# Fitting a minibinder to a surface of charges and aromatic rings

How can a small helical protein cover greasy side chains without stranding the charged ones beside them? Burying hydrocarbon is favorable, but taking water away from a charge is costly unless a polar partner replaces it. That was the problem posed by a mixed, mostly helical site on a Hyphomicrobiales protein, the Activator of Hsp90 ATPase homologue 1/2-like C-terminal domain-containing protein.

Target sequence: MSKPDYVYVTYIEATAEKLWHALTSGDFTERYWFGYRATSDWKVGSPFRLVKDGRSAVEGEVLTVEPPNRLAYSWDVVKDGAAREQTSRVTFDIEPRGRVVKLTVTHDNLGPKTLRDISGGWPMVIASLKSFLETGRELPADLPASGAREASHA

Starting binder, a 63-residue minibinder: MTEEEKKRLEKTLEFVAFVYKISKEEALEIYEEEKKKAGKKLDALIYFVLNADKVIRERRKQQ

This is the structural model for those sequences.
Amino acid sequence: MSKPDYVYVTYIEATAEKLWHALTSGDFTERYWFGYRATSDWKVGSPFRLVKDGRSAVEGEVLTVEPPNRLAYSWDVVKDGAAREQTSRVTFDIEPRGRVVKLTVTHDNLGPKTLRDISGGWPMVIASLKSFLETGRELPADLPASGAREASHA
Amino acid sequence: MTEEEKKRLEKTLEFVAFVYKISKEEALEIYEEEKKKAGKKLDALIYFVLNADKVIRERRKQQ
């Protein structure tokens, strides 16, 4: 197995079950993921889509479903008129650690544009997820100008 | 309730019932109680999911 291209680790004061639901419910992702709904039947082999305003930004296939500890799906950025990069893979590992849960996001097989985009995007989305689970409030969509916001929109 | 709202409710009840090893009927009872605490928020299902473990834990202590 090759070394993953991107790894992000954080700790969230939540149960593994709540975190699993937040990753797999479009109602939750629409809040903390800045309007994007994660949509899938969450069965191995089922389509995965990340949808905002009726348009898919990312499409893929569910690869692993082991609730509440491991979720994985493939990641193809949808673009008109541009060459597609290779299919990448996202893995969420969820490990209870006493009063918190450790979340590890691994994103591998990335092309250079997708790596740039998700390197800014994952920290912001996961910070918003942590805020939402701990306080009931996601991060504001109009965060101060930062590389993370610009990278997620590039 | 719209059809979309019914689908959201059904999926949420199935999730809670599965995760916490309770019936969908008990999950619905808890939802109806917690919905009252959420007030007029459009996110009653989200509030329910965020608090379900605490409510179920409390119910089990009282058995």

All structures and binding changes described here were computed, not observed in an experiment. The starting binder could not be placed reliably on the target. Each candidate was made from the best design so far and compared with it, and replacements always refer to the binder.

## 1. F15W/R57E

The first candidate carried F15W/R57E, and the predicted outcome for binding was an improvement. The binder now settled into a defined position, with Trp15 in its first helix lying against the target's Glu17 and His21. Glu57, in the third helix, found no lasting partner. The larger ring plausibly offered more surface to rest on, although neither replacement was tested alone. Both were carried forward.

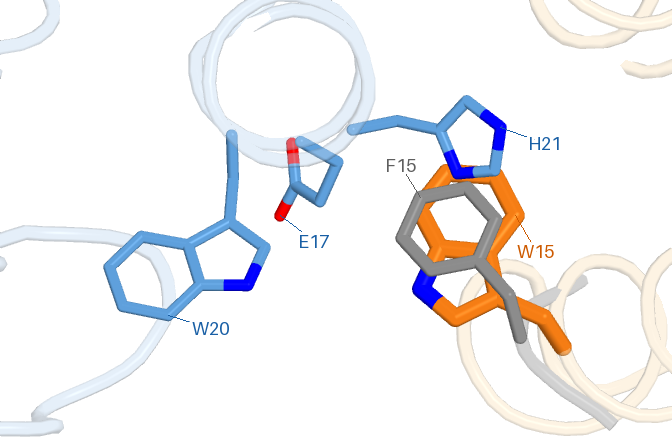
F15W beside the target's Glu17, Trp20 and His21, with the old side chain gray, the new one orange and target residues blue. Only one of the repeated predictions is pictured each time, with dashes for its possible hydrogen bonds; the text follows the consensus of the predictions, so the two can differ.

## 2. R8L/I46M/L50Y

The R8L/I46M/L50Y variant was predicted to bind much worse, and it had no dependable placement. Binder Arg8 had formed a salt bridge with the target's Asp27, which leucine cannot do. On the third helix, Ile46 had touched the target's Phe28 and Phe132, while Leu50 had touched Phe28 and Leu133 and hydrogen-bonded through its backbone to Lys18. Lost charge pairing or a poorer hydrophobic fit could have been responsible.

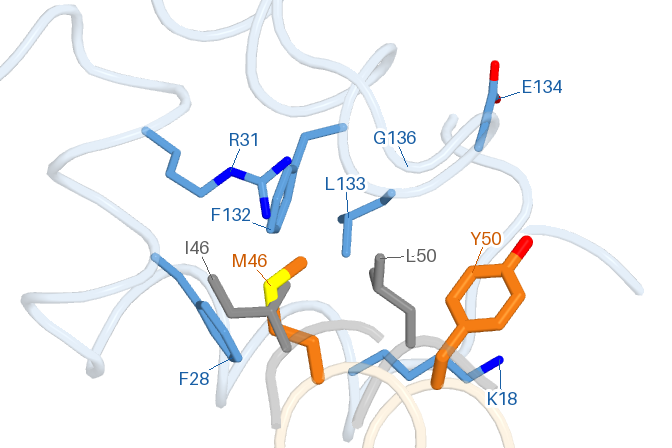
L50Y and I46M with target residues including Lys18, Phe28, Phe132 and Leu133.

## 3. V19I

V19I came out a loser for predicted binding. Val19, in the binder's first helix, had rested against the target's Glu17, but with isoleucine the binding position became uncertain. The contacts did not explain why one extra carbon mattered here.

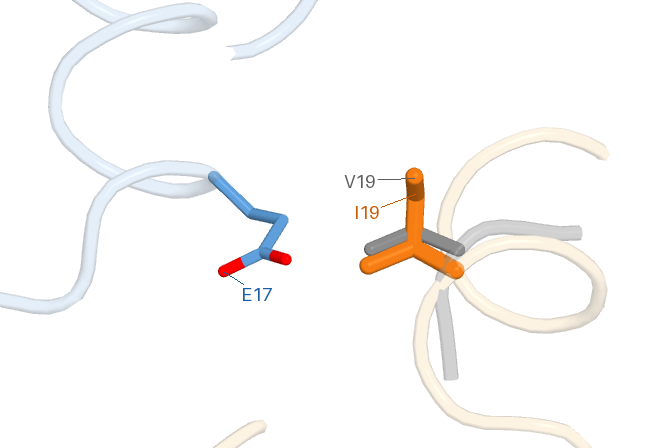
V19I next to the target's Glu17.

## 4. V19Y/L42E/I46Y

The model said V19Y/L42E/I46Y greatly weakened the interface, leaving no trustworthy arrangement of the pair. Binder Val19 had met the target's Glu17, loop residue Leu42 had met Phe132, and Ile46 had met both Phe28 and Phe132. Two bulky rings and a charge may have been too much for places previously filled by compact hydrocarbon.

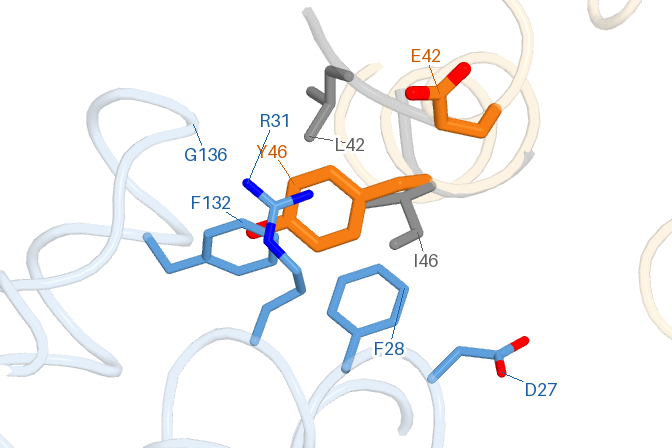
I46Y and L42E laid onto the earlier design's pose, near the target's Phe28, Arg31 and Phe132.

## 5. F18E

With F18E, the computed outcome was better binding. Neither side chain at this first-helix position engaged the target consistently, but binder Asp53 gained contact with the target's Lys18. Exchanging a greasy ring for a water-friendly carboxylate may have helped indirectly. The replacement was kept.

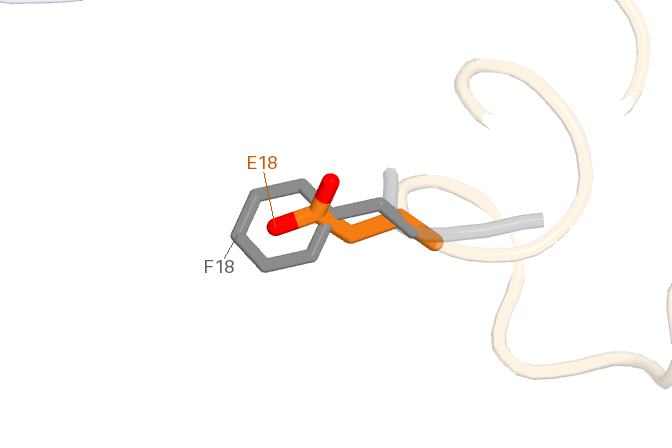
F18E, with no target residue close enough to be drawn.

## 6. E34A

The E34A variant was expected to bind less well. Position 34, in the binder's second helix, stayed clear of the target before and after, yet binder Leu42 lost touch with the target's Phe132. The contacts offered no direct link between the replacement and that loss.

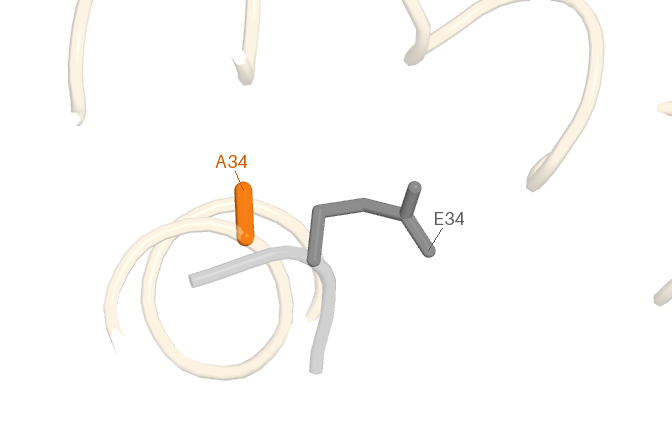
E34A, with no target residue near enough to appear.

## 7. N51Q

N51Q was a winner for predicted binding and was carried forward. Neither amide at this third-helix position had a persistent partner on the target. Glutamine generally suits helices better than asparagine, so it may have steadied the helix bearing the binder's Ile46, Val49 and Leu50.

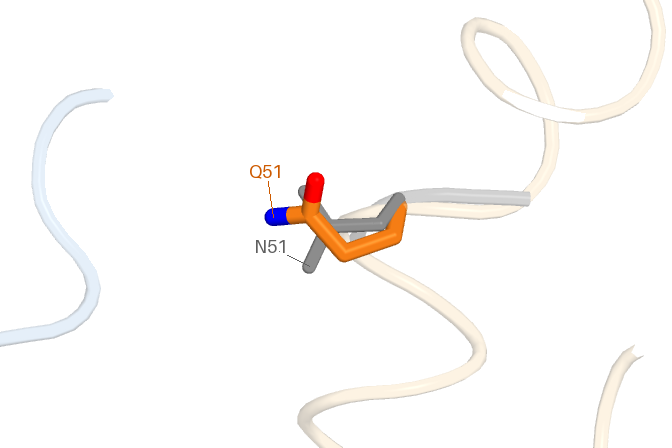
N51Q, with no target residue within drawing distance.

## 8. V49Q

According to the model, V49Q weakened the interface sharply. Val49, in the binder's third helix, had nestled against the target's His21 and Phe28. Glutamine still touched Phe28 and hydrogen-bonded to His21, and binder Leu50 reached the target's Phe132. However, binder Trp15 lost the target's Glu17, and binder Lys54 came close to the similarly charged target Lys18. The new hydrogen bond apparently could not pay for these shifts and for a polar group beside an aromatic ring.

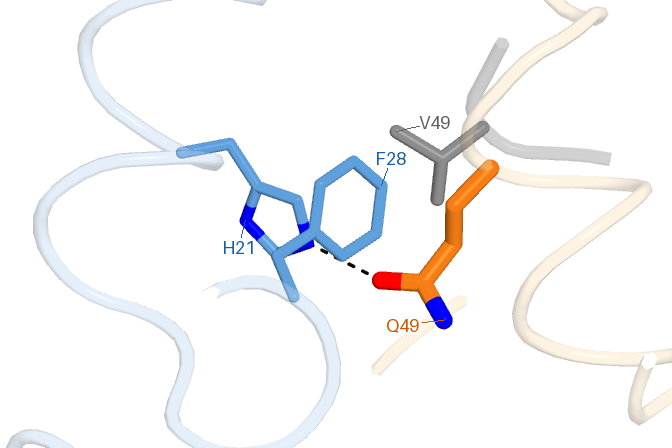
V49Q with the target's His21 and Phe28.

## 9. V19I/L50M

The next change was V19I/L50M, and the predicted result was a decline. Binder Ile19 touched the target's Glu17, as valine had. Met50 preserved the backbone hydrogen bond to the target's Lys18 and the contact with Leu133, and also reached Phe28 and Phe132. Broader contact did not mean a better design, though V19I, already unfavorable alone, obscured methionine's own effect.

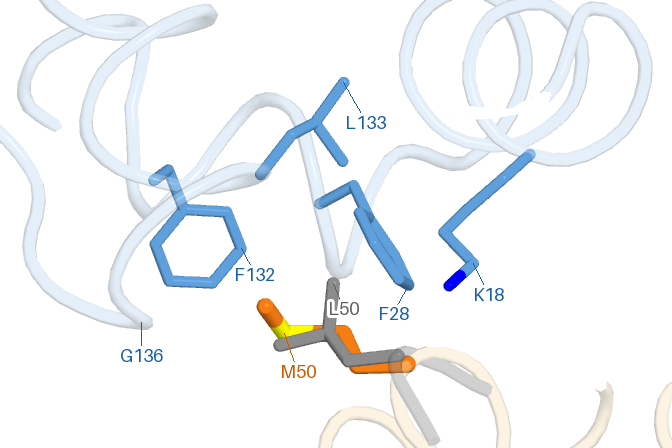
L50M among the target's Lys18, Phe28, Phe132 and Leu133.

## 10. W15Y

The W15Y variant was modelled as binding far worse. Binder Tyr15 stayed against the target's His21, but a hydrogen bond to the backbone of Glu17 replaced tryptophan's packing against that residue. In this setting, the bond seemed a poor exchange for the broad indole surface.

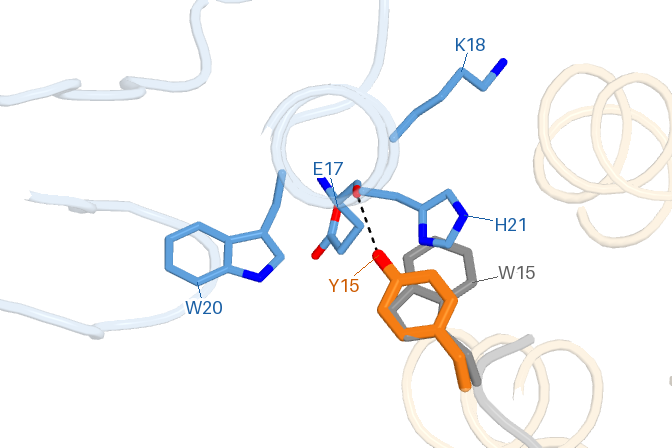
W15Y near the target's Glu17, Lys18, Trp20 and His21.

## 11. W15Q/V19I/L50M

W15Q/V19I/L50M lost heavily on predicted binding. Binder Gln15 retained the target's His21 but not Glu17, while Ile19 extended beyond Glu17 to Trp20, Pro67 and Pro68. Met50 kept its backbone bond to the target's Lys18 and lay against Phe28 and Leu133. Elsewhere, binder Tyr20 met the target's Glu17, binder Asp53 hydrogen-bonded to Thr15, and binder Leu42 let go of Phe132. With so many gains, the contacts did not readily explain the decline.

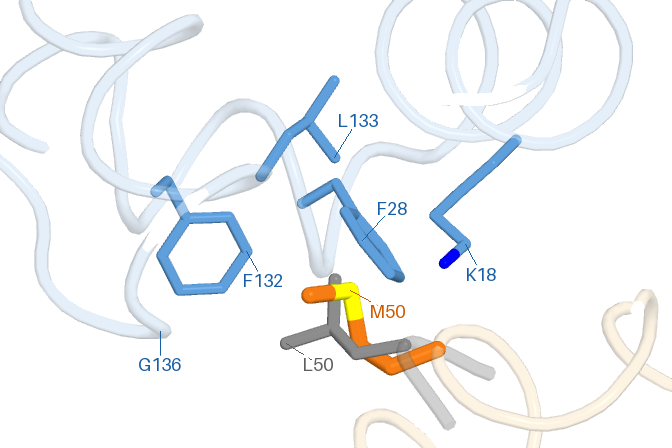
L50M with the target's Lys18, Phe28, Phe132, Leu133 and Gly136.

## 12. W15Q/V19I

The model indicated that W15Q/V19I severely weakened the interface. Binder Trp15 had covered the target's Glu17 and His21, with Val19 also against Glu17, and the variant could no longer be positioned with any certainty. Isoleucine apparently did not make up for the missing ring in this background.

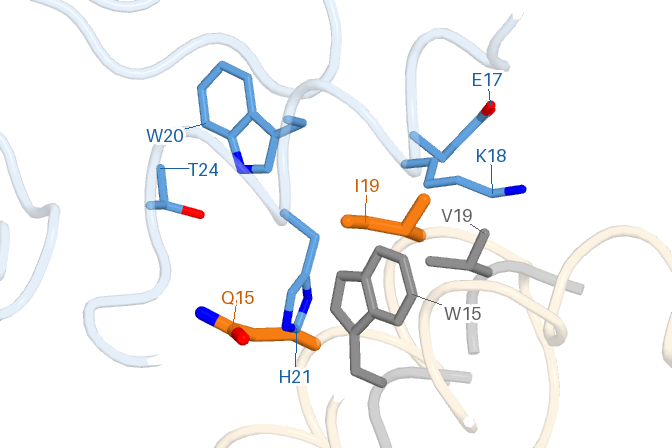
W15Q and V19I near the target's Glu17, Trp20 and His21.

## 13. I46V/L50I/D53A

For I46V/L50I/D53A, the computed outcome was a steep decline, with no clear binding position. Binder Ile46 had touched the target's Asp27, Phe28 and Phe132. Leu50 had met the target's Leu133 and bonded through its backbone to Lys18, which also formed a salt bridge with binder Asp53. Alanine removed that charge partner while the other replacements reshaped the hydrophobic face, so the causes could not be separated.

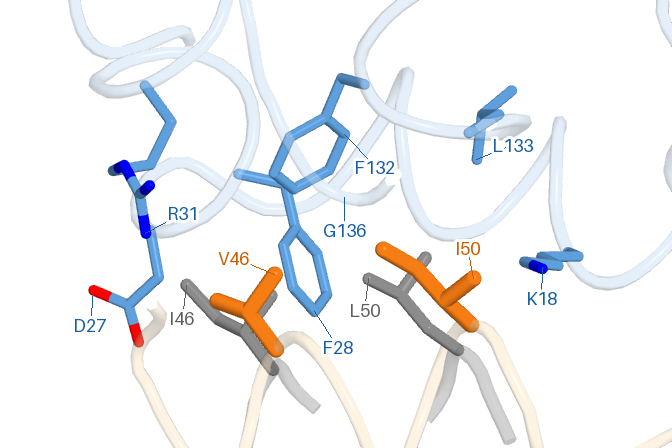
L50I and I46V with target residues including Lys18, Phe28, Phe132 and Leu133.

## 14. R8H/I46R/V49Y

The R8H/I46R/V49Y variant was predicted to bind far more weakly and found no reliable position. Histidine, shorter and mostly neutral, was an unlikely substitute for binder Arg8 in the salt bridge with the target's Asp27. Arg46 put a charge where isoleucine had met the target's Phe28 and Phe132, and Tyr49 added bulk where valine had met His21 and Phe28. Any of these might have hurt.

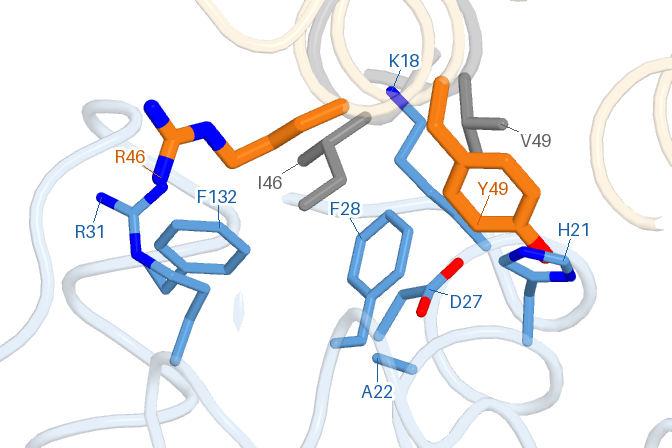
V49Y and I46R laid onto the earlier design's pose, near the target's His21, Phe28, Arg31 and Phe132.

## 15. I46T/V49W

I46T/V49W was a loser in the binding prediction. Binder Thr46 gave up the target's Asp27 and Phe28, kept Phe132, touched Gly136 and hydrogen-bonded to Arg31. Trp49 spread beyond the target's His21 and Phe28 to Lys18, Phe132 and Leu133. Binder Trp15 gained the target's Lys18, binder Leu42 moved from Phe132 to Gly136, and binder Arg8 approached the target's Arg37. That meeting of positive charges, or the altered hydrophobic fit, may have outweighed the gains.

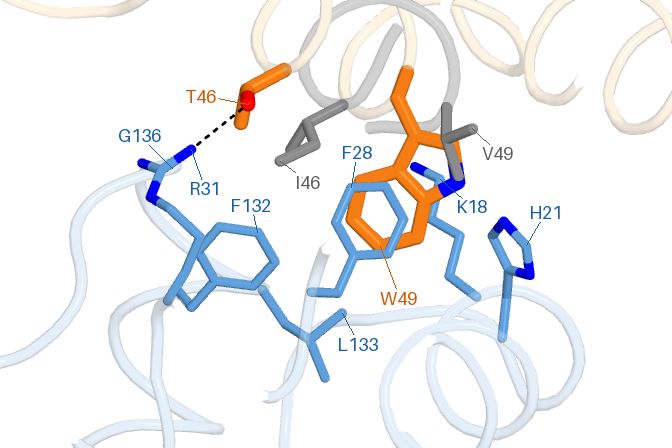
V49W and I46T among target residues including His21, Phe28, Arg31 and Phe132.

## 16. W15Q/V19I/A52L

The model said W15Q/V19I/A52L greatly strengthened the interface, and all three replacements were kept. Binder Gln15 retained only His21 of tryptophan's target partners, while Ile19 added Trp20, Pro67 and Pro68 to Glu17, a largely nonpolar pocket suited to its branched side chain. Binder Tyr20 now lay against the target's Glu17 and Lys18 and hydrogen-bonded to the Lys18 backbone.

Position 52, in the third helix, had no regular contact with the target as either residue. Yet A52L was the only difference from candidate 12, so it accounted for the reversal in this background. Leucine may have filled space within the binder and supported the new fit of the first helix.

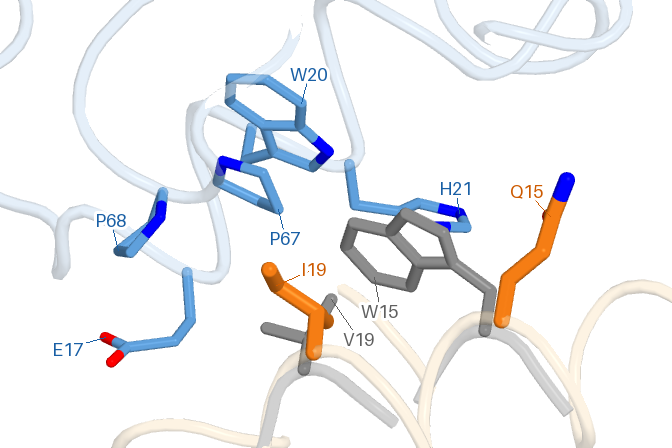
V19I and W15Q, with the old binder laid onto the new pose, near the target's Glu17, Trp20, His21, Pro67 and Pro68.

## 17. L42A

With L42A, predicted binding was about the same. Shortening this binder loop residue removed its contact with the target's Phe132, suggesting that the contact contributed little. The best design so far retained leucine.

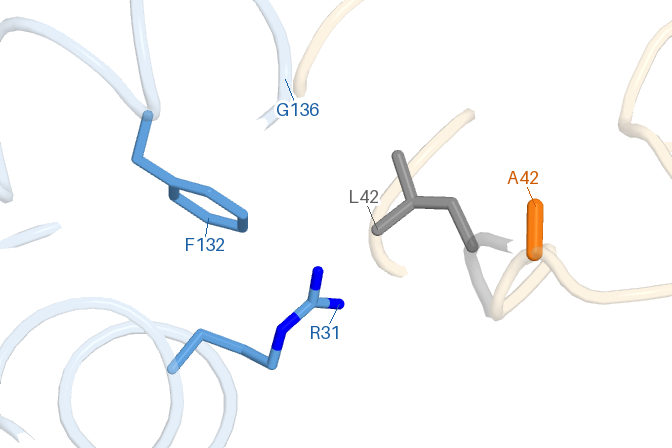
L42A near the target's Arg31, Phe132 and Gly136.

## 18. R8Y/Y20R/I46Q

The R8Y/Y20R/I46Q variant was expected to bind much worse, and its placement was uncertain. It removed binder Arg8's salt bridge to the target's Asp27 and swapped the Tyr20 ring for a positive charge near the target's Lys18. It also put an amide where Ile46 had met the target's Phe28 and Phe132. Each was a plausible liability.

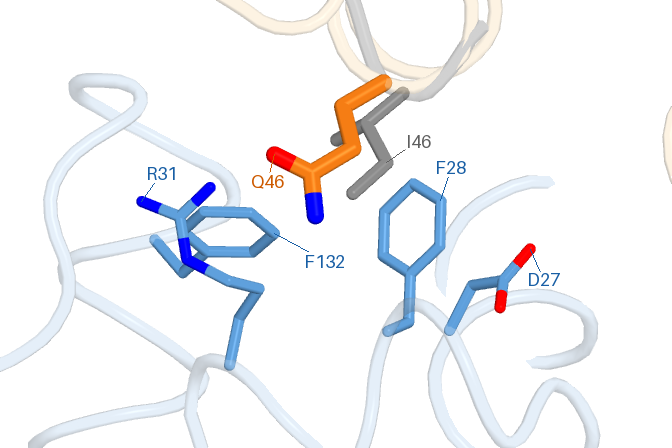
I46Q laid onto the earlier design's pose, near the target's Asp27, Phe28, Arg31 and Phe132.

## 19. R8M/I46E

R8M/I46E lost by a wide margin in predicted binding, with no convincing position on the target. Methionine could not reproduce binder Arg8's charge pairing with the target's Asp27. Glutamate at binder position 46 probably suited the target's Phe28 and Phe132 poorly, though the two effects were not separated.

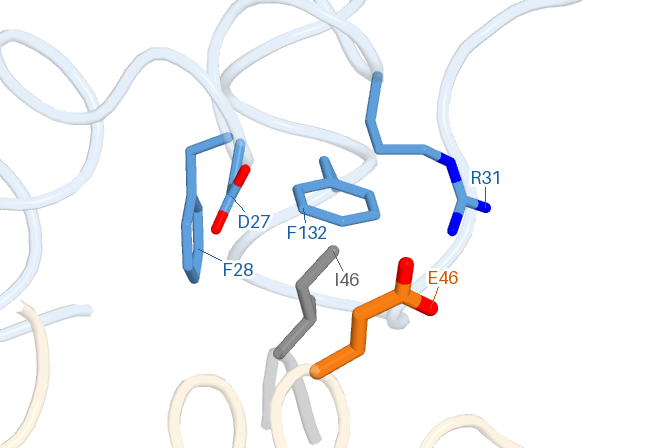
I46E laid onto the earlier design's pose, beside the target's Asp27, Phe28, Arg31 and Phe132.

## What this target wants from a binder

Candidate 16 was the best overall, with a confidently modelled interface and far better predicted binding than the start. It differed from the starting binder by F15Q/F18E/V19I/N51Q/A52L/R57E.

Final sequence: MTEEEKKRLEKTLEQVAEIYKISKEEALEIYEEEKKKAGKKLDALIYFVLQLDKVIEERRKQQ

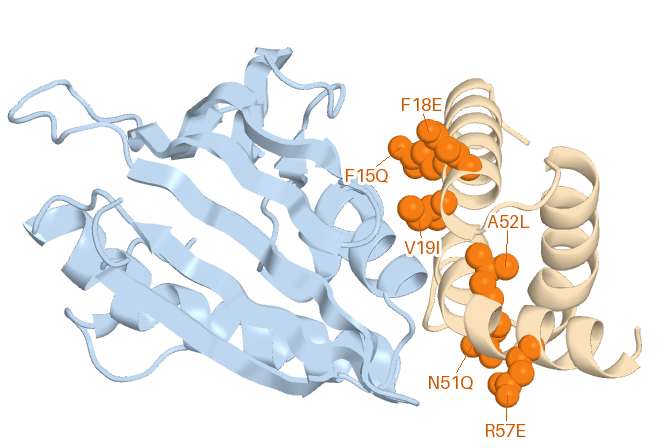
The final complex, with the target pale blue, the binder pale orange and side chains that differ from the start as orange spheres.

The predictions favored medium-sized aliphatic side chains at binder positions 46, 49 and 50, with Ile, Val and Leu covering the target's His21, Phe28, Phe132 and Leu133. Every candidate that altered them fared worse, although only V49Q was tested alone. Binder Leu42, at the edge of this patch, appeared dispensable.

Around that center, the favored design paired opposite charges: binder Arg8 with target Asp27, binder Asp53 with target Lys18, and binder Glu57 with target Arg99. Asp53 also hydrogen-bonded to the target's Thr15. None of these pairs was tested in isolation.

On the first helix, the predictions favored Gln15 against the target's His21, Ile19 against Trp20, Pro67 and Pro68, and aromatic Tyr20 along Glu17 and Lys18. The Gln15 and Ile19 pair paid off only with Leu52 present, and without it Trp15 and Val19 did better. Away from the interface, Glu18, Glu34 and Gln51 were also preferred in the binder.

The predictions argued against polar or bulky groups in the hydrophobic center, against bringing like charges together, and against treating an extra hydrogen bond or wider contact as an improvement in itself.